Scientist: The target is a DUF4440 domain-containing protein from Paracoccus, possibly just one domain of it, and the design is a 73-residue minibinder.

Target sequence: MSDELWRLEQMWWTGGVAEALRHMAPNCIMVFPTAVLQGTEIAQSLSGVPRWDDLTMTDRRTAESDDVVVLSYRAEARRGSERPHRVRCSSCWVRLGGWRLICHQQTPV

Starting binder: MTLEEQLAQAEEFAEIAKEYRKKMLRARKEEVKLRGGDEESVNRQYEQSINTAKSNRKELKAEARRLRAEIAA

Here is the predicted structure of the unmutated complex.
Amino acid sequence: MSDELWRLEQMWWTGGVAEALRHMAPNCIMVFPTAVLQGTEIAQSLSGVPRWDDLTMTDRRTAESDDVVVLSYRAEARRGSERPHRVRCSSCWVRLGGWRLICHQQTPV
Amino acid sequence: MTLEEQLAQAEEFAEIAKEYRKKMLRARKEEVKLRGGDEESVNRQYEQSINTAKSNRKELKAEARRLRAEIAA
């Protein structure tokens, strides 16, 4: 269970947009230092930048309760020639037939 | 989420990518007018968003086609 969610988290950063959005709850909330996005605003934001090429997740922790799993980790992501993106993250996954991301937050490091 | 709901979502997201690209193309055209003669710099500013939106729409339309085939089976 935990390994599957870590694979899905990786996929959500580096996988294709269709696959990522298929594993997103329709009312998903994402919190960034400069913005909070929900639902279709997330899909719109993905049209502004390419997918991440690489992601390394360290300091991994999970909190599980029935059909809810929270992942916590430090991310280092790279894309093209951009400087590395370094953040601490939490993600909440819920089981709604299959696992769906319902919340994601990035904190600057 | 049912297959029909997934299809509706994929179609909605494809439309969002299409409309975002249109918005970026219009913004680029307006900025070229305002800056006059500095078109190359403006084009570079919008290039990533325009190309990503186009690619995302393609991918989401392919997902919609896959779902339609799955529903019809």
């Amino acid at each position: 269970m935990s390994d599957e969610l870590w694979r899905l988290e990786q996929m959500w950063w580096t996988g294709g947009v269709a696959e990522a959005l298929r594993h997103m709850a329709p009312n998903c909330i994402m919190v960034f230092p400069t913005a909070v996005l929900q639902g279709t605003e997330i899909a719109q934001s993905l049209s502004g930048v390419p997918r991440w090429d690489d992601l390394t997740m360290t300091d991994r922790r999970t909190a599980e309760s029935d059909d809810v799993v929270v992942l916590s980790y430090r991310a280092e992501a790279r894309r093209g020639s951009e400087r590395p993106h370094r953040v601490r993250c939490s993600s909440c996954w819920v089981r709604l037939g299959g696992w769906r991301l319902i919340c994601h937050q990035q904190t600057p490091v | 989420m049912t297959l029909e709901e997934q299809l509706a979502q994929a179609e909605e997201f494809a439309e969002i990518a299409k409309e975002y690209r249109k918005k970026m193309l219009r913004a680029r055209k307006e900025e070229v007018k305002l800056r006059g003669g500095d078109e190359e710099s403006v084009n570079r500013q919008y290039e990533q968003s325009i190309n990503t939106a186009k690619s995302n729409r393609k991918e989401l339309k392919a997902e919609a086609r896959r779902l339609r085939a799955e529903i019809a089976a």

Where is the site?

Colleague: Mainly along target residues G16 to P26 and T40 to P50, both a mix of helix and loop, with R100 on a nearby strand. The binder faces it with helices 1 and 3. Every structure and binding effect here comes from prediction, not from laboratory measurement.

Scientist: The first trial makes A53→S and E59→R in helix 3. Binder A53 shares a backbone hydrogen bond with target S47, while E59 rests against target G16, V17 and A18 and hydrogen-bonds to the backbone there. What happens to affinity?

Colleague: It is predicted to fall sharply, with no reliable docking. Arginine cannot accept hydrogen bonds as glutamate does, which may matter, but the two mutations aren't separated here. The starting design remains the parent, the best so far.

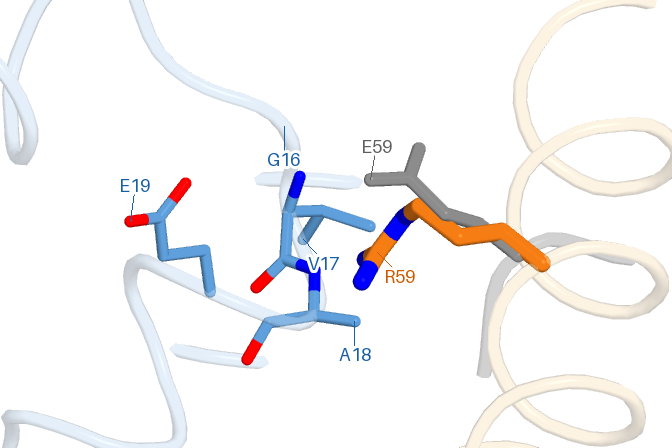
E59→R overlaid on the parent's pose near target G16, V17, A18 and E19, with the old side chain gray, the new one orange and the target blue. Each close-up shows one of several predicted models, with close polar atoms joined by dashes; a bond that most other predictions lack is treated as absent in the text.

Scientist: Next come Q9→H, S49→D and E63→T. Binder Q9 grazes target L21, M24 and P26, S49 lies against G48, and E63 touches A18 and forms a salt bridge with R22. What is the expected outcome?

Colleague: Likely far weaker binding. No dependable pose emerges, so the contacts can't show which mutation is responsible.

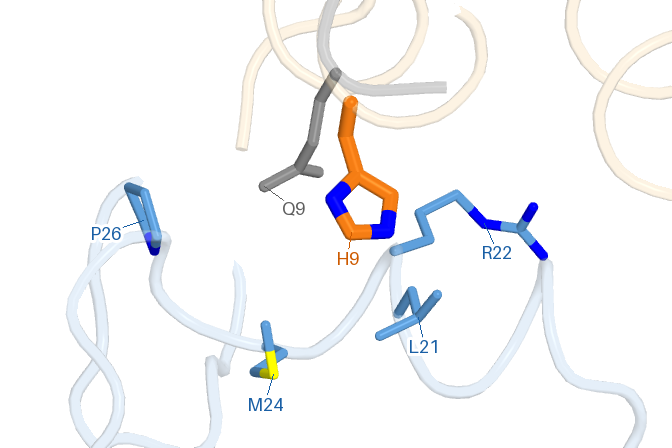
Q9→H overlaid on the parent's pose near target L21, R22, M24 and P26.

Scientist: Binder A17, in helix 1, only brushes target S47. Could A17→V give a tighter hold?

Colleague: Yes, the predicted hold is tighter. Valine packs against S47, probably filling space that alanine leaves empty. Binder N56 gains a hydrogen bond to the S47 backbone, F13 reaches target M24, and T52 shifts from S47 to G48. This variant becomes the parent.

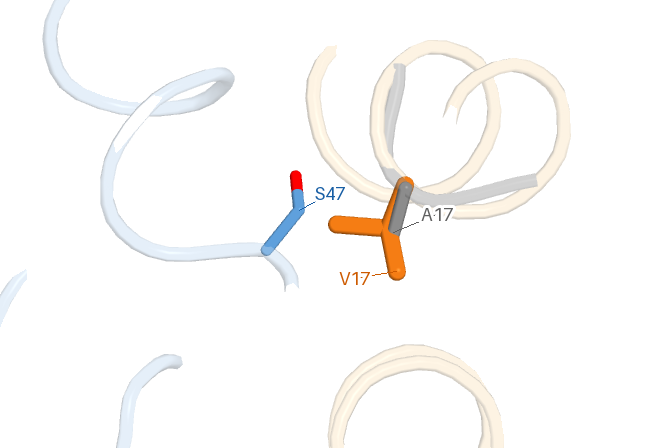
A17→V beside target S47.

Scientist: Now E59→R alone, replacing the glutamate that bonds to the backbone of target V17 and A18. Tighter or looser than the parent?

Colleague: Looser, in the prediction. Arginine forms a salt bridge with target E19 but gives up the original contacts. Backbone NH groups at the start of a helix suit a carboxylate, and the new charge pair apparently doesn't compensate.

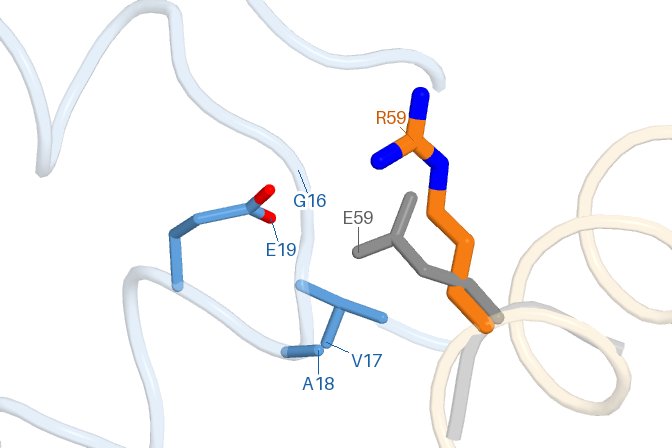
E59→R beside target G16, V17, A18 and E19.

Scientist: Take A10→P, T52→D and A53→L together. Binder A10 grazes target L21, T52 sits against G48 and V49, and A53 has its backbone bond to S47. Does the variant bind more or less avidly?

Colleague: Far less avidly, by prediction, with no credible pose. Proline could disrupt helix 1, aspartate could bury a charge, and leucine could crowd the target, but none is tested separately.

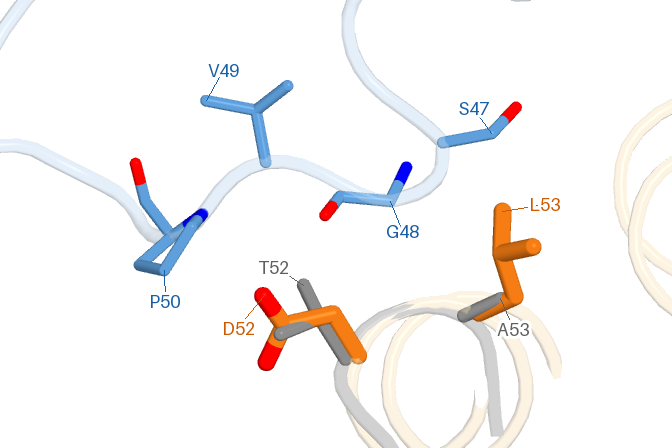
T52→D and A53→L overlaid on the parent's pose near target S47, G48, V49 and P50.

Scientist: Binder F13 contacts target L21, M24, T40 and A43, while Q45, in helix 2, has no lasting target contact. Would F13→Y with Q45→K improve on the parent?

Colleague: Yes, it is a predicted improvement, and both mutations carry forward. Tyrosine keeps only L21 and A43, and lysine makes no lasting contact either. The contacts don't explain the gain, and neither mutation can take sole credit.

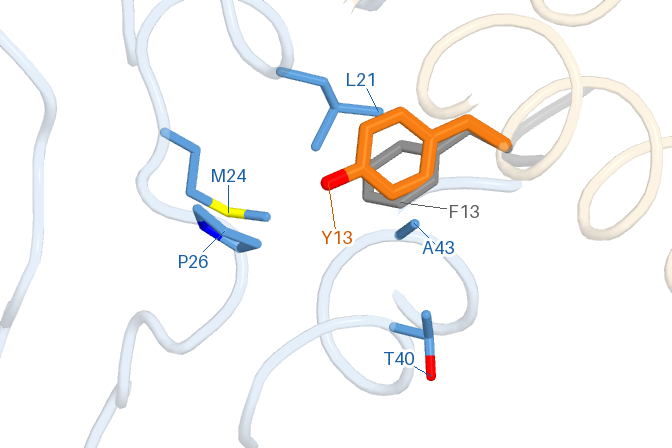
F13→Y among target L21, M24, P26, T40 and A43.

Scientist: What does A53→I alone do to affinity, at the residue whose backbone bonds to target S47?

Colleague: It reduces predicted affinity. Isoleucine touches target G48, but the backbone bond disappears. Binder Y20 slides from S47 and G48 to Q44, and N56 loses its bond to the L46 backbone. The extra bulk probably holds helix 3 away from the target.

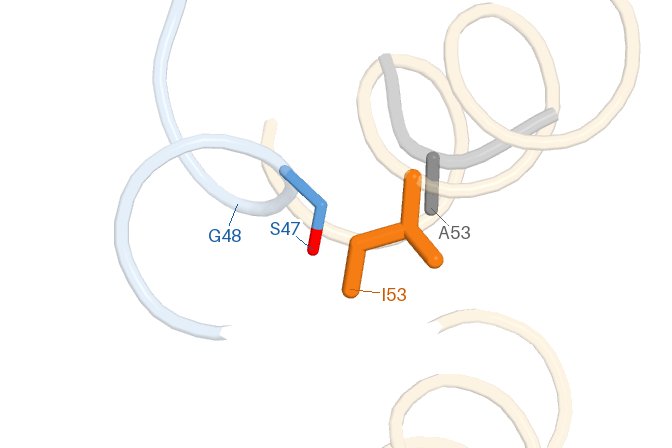
A53→I beside target S47 and G48.

Scientist: Next are E12→R and L60→E. Binder E12 just reaches target T40, and L60 packs against target V17 and A18. What should we expect?

Colleague: Likely much weaker binding, and the complex has no trustworthy pose. A charge on that hydrophobic patch is a plausible cause, though the charge reversal at 12 may contribute.

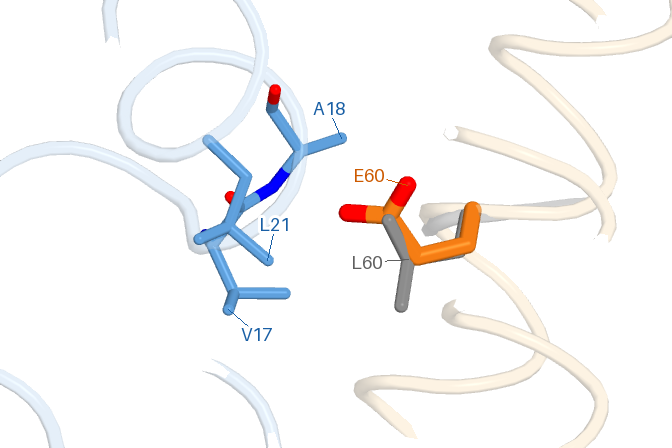
L60→E overlaid on the parent's pose near target V17, A18 and L21.

Scientist: Binder E63 leans on target A18 and pairs with R22. Could E63→A tighten the hold?

Colleague: No, the predicted hold stays similar, and the parent stands. Alanine loses the salt bridge and hardly reaches A18, but binder R66 also no longer sits near the like-charged R22. Those effects may cancel, or this peripheral bridge may simply be worth little.

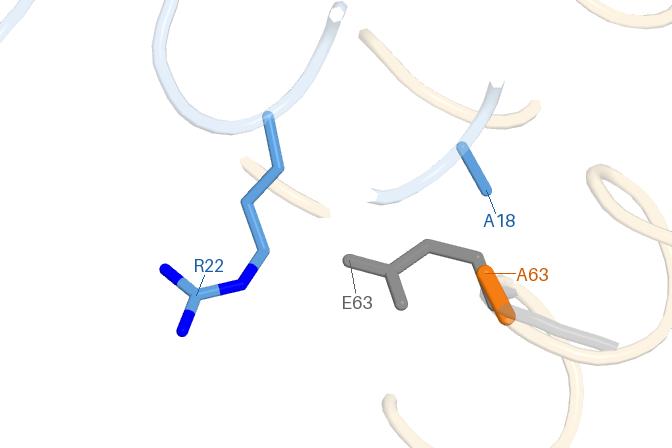
E63→A beside target A18 and R22.

Scientist: How about S49→D with L60→I? Binder S49 now only skims target G48, and L60 covers target V17 and A18. Tighter or looser?

Colleague: It is modelled as looser, although both new residues keep the same partners. Isoleucine's branching may fit less well, or aspartate may be unwelcome near the loop, but the contacts don't settle it.

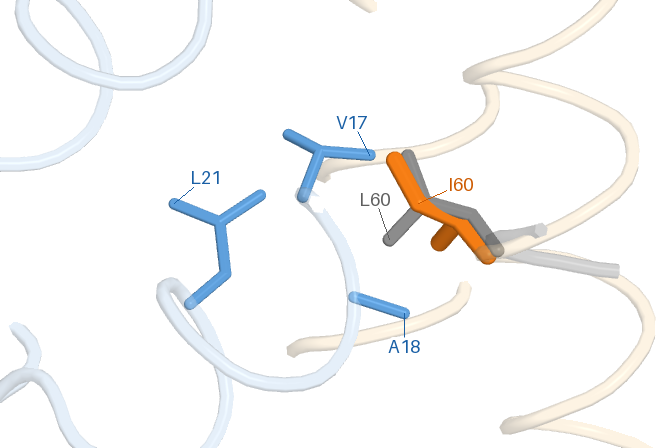
L60→I beside target V17, A18 and L21.

Scientist: Binder Y13 rests on target L21 and A43. Does the Y13→V variant bind more or less avidly?

Colleague: Less avidly, according to the prediction. Valine reaches the same residues, but presumably covers less of this hydrophobic surface than an aromatic ring does.

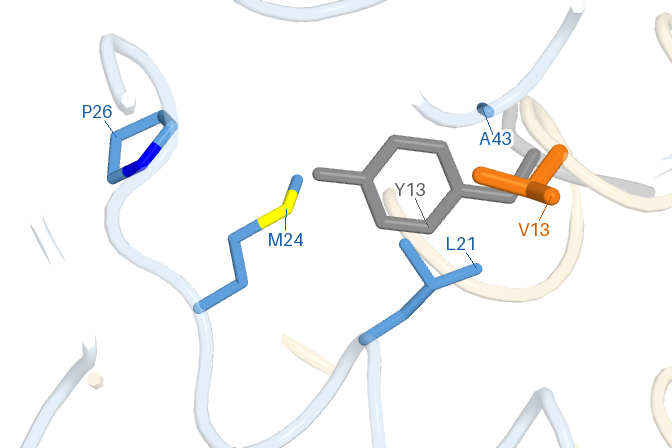
Y13→V among target L21, M24, P26 and A43.

Scientist: Binder M1 lightly touches target P26, L96 and R100, and binder V17 packs against S47. Would M1→Q with V17→Q be an improvement?

Colleague: No, it is a large predicted setback. Q1 hydrogen-bonds to target R100, and Q17 to S47 and the A43 backbone. However, binder A53 and N56 lose their bonds to the S47 backbone, and T52 leaves G48. The longer side chain at 17 may displace helix 3, though it isn't tested alone.

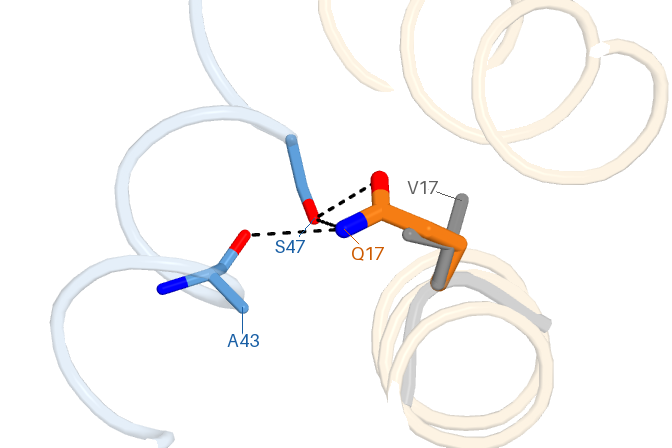
V17→Q beside target A43 and S47.

Scientist: Now Q6→E, Q9→R and I71→L. Binder Q6 brushes target R100, Q9 grazes L21, M24 and P26, and I71, in helix 3, makes no consistent contact. What do they do to affinity?

Colleague: They raise predicted affinity, and all three enter the parent. E6 forms a salt bridge with target R100. R9 packs against P26 and hydrogen-bonds to the backbone of L21, R22 and M24, where carbonyls at a helix end suit a positive donor. E6 may also offset R9's closeness to R100. L71 stays off the interface, so the helix 1 pair is the likelier cause, though neither is isolated.

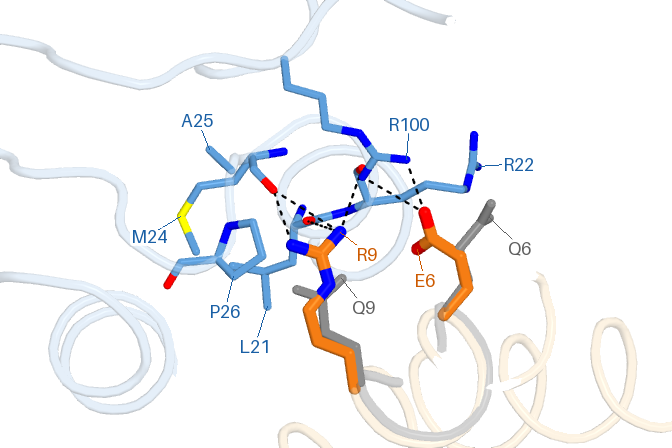
Q9→R and Q6→E near target L21, R22, M24, A25, P26 and R100.

Scientist: What is expected from E6→L, replacing the salt-bridge partner of target R100?

Colleague: Likely far weaker binding, with no convincing pose. Earlier parents dock with glutamine here, so the lost bridge may not be the whole story. Leucine probably also leaves the repulsion between binder R9 and target R100 unrelieved.

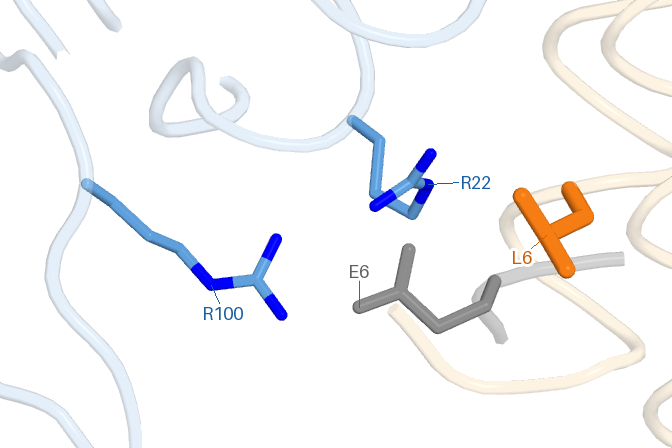
E6→L overlaid on the parent's pose near target R22 and R100.

Scientist: Binder E6 pairs with target R100, Y20 lies over S47 and G48, and A53 bonds to the S47 backbone. Could E6→Q, Y20→T and A53→M give a tighter hold?

Colleague: No, the computed hold is much looser. Q6 loses R100, and T20 scarcely reaches target Q44 and S47. M53 packs against S47 and G48 without the backbone bond. Binder S49 gains a bond to G48, but R9 loses its bond to R22 and N56 its bond to L46. Any of the three mutations could contribute.

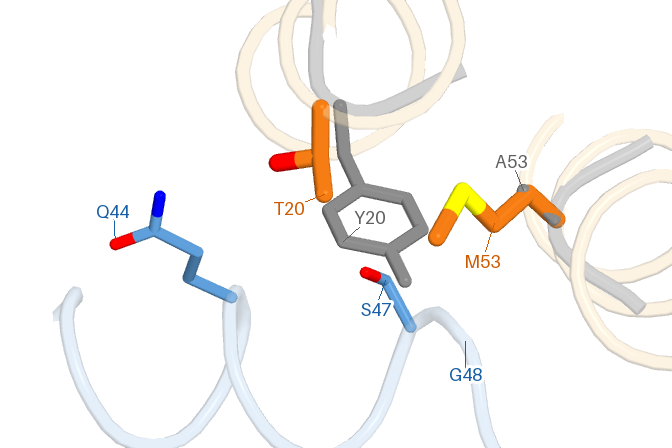
A53→M and Y20→T near target Q44, S47 and G48.

Scientist: Consider R9→K with L60→A. Binder R9 bonds to the backbone of target L21, R22 and M24, and L60 packs against target V17 and A18. Tighter or looser?

Colleague: Far looser in the prediction, and the binder adopts a different pose. K9 ends up against target S47, and A60 has no stable contact. Lysine lacks arginine's broad hydrogen-bonding head and alanine lacks leucine's reach, so two anchors may be weakened at once.

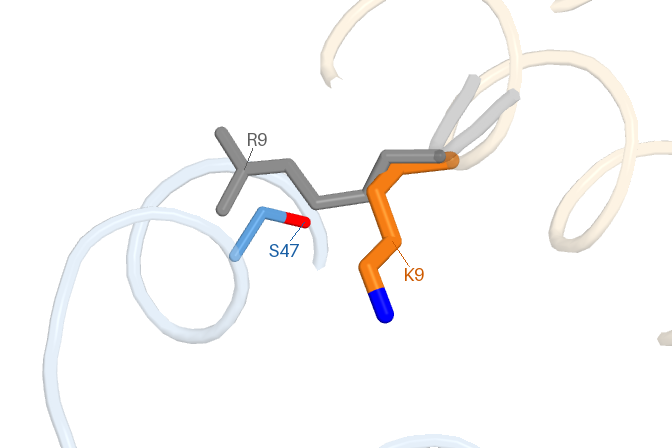
R9→K near target S47, with the old binder overlaid on the new pose.

Scientist: Which design is best overall?

Colleague: The one carrying Q6→E, Q9→R, F13→Y, A17→V, Q45→K and I71→L. It is predicted to bind far better than the start, with a confidently modelled interface.

Final binder: MTLEEELARAEEYAEIVKEYRKKMLRARKEEVKLRGGDEESVNRKYEQSINTAKSNRKELKAEARRLRAELAA

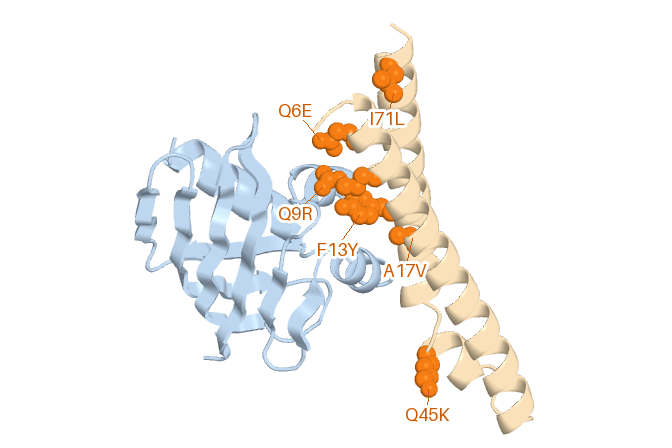
The whole final complex, with the target pale blue, the binder pale orange and the side chains that differ from the start as orange spheres.

Scientist: What does this target want from a binder?

Colleague: On helix 1, the predictions favor glutamate at 6 facing target R100, together with arginine at 9 for the backbone around L21 to M24. They favor an aromatic ring at 13 over target L21 and A43, and a compact valine at 17 against S47, with Y20 alongside.

On helix 3, they favor a small alanine at 53, which lets it and N56 bond to the backbone at target L46 and S47. Glutamate suits 59, facing the backbone of target V17 and A18. Leucine at 60 covers the same patch, although it is only ever changed alongside other mutations. The salt bridge from binder E63 appears dispensable.

They argue against bulk at 53, arginine at 59, a small side chain at 13 and leucine at 6. New contacts tend not to pay when they cost existing hydrogen bonds to the target's backbone.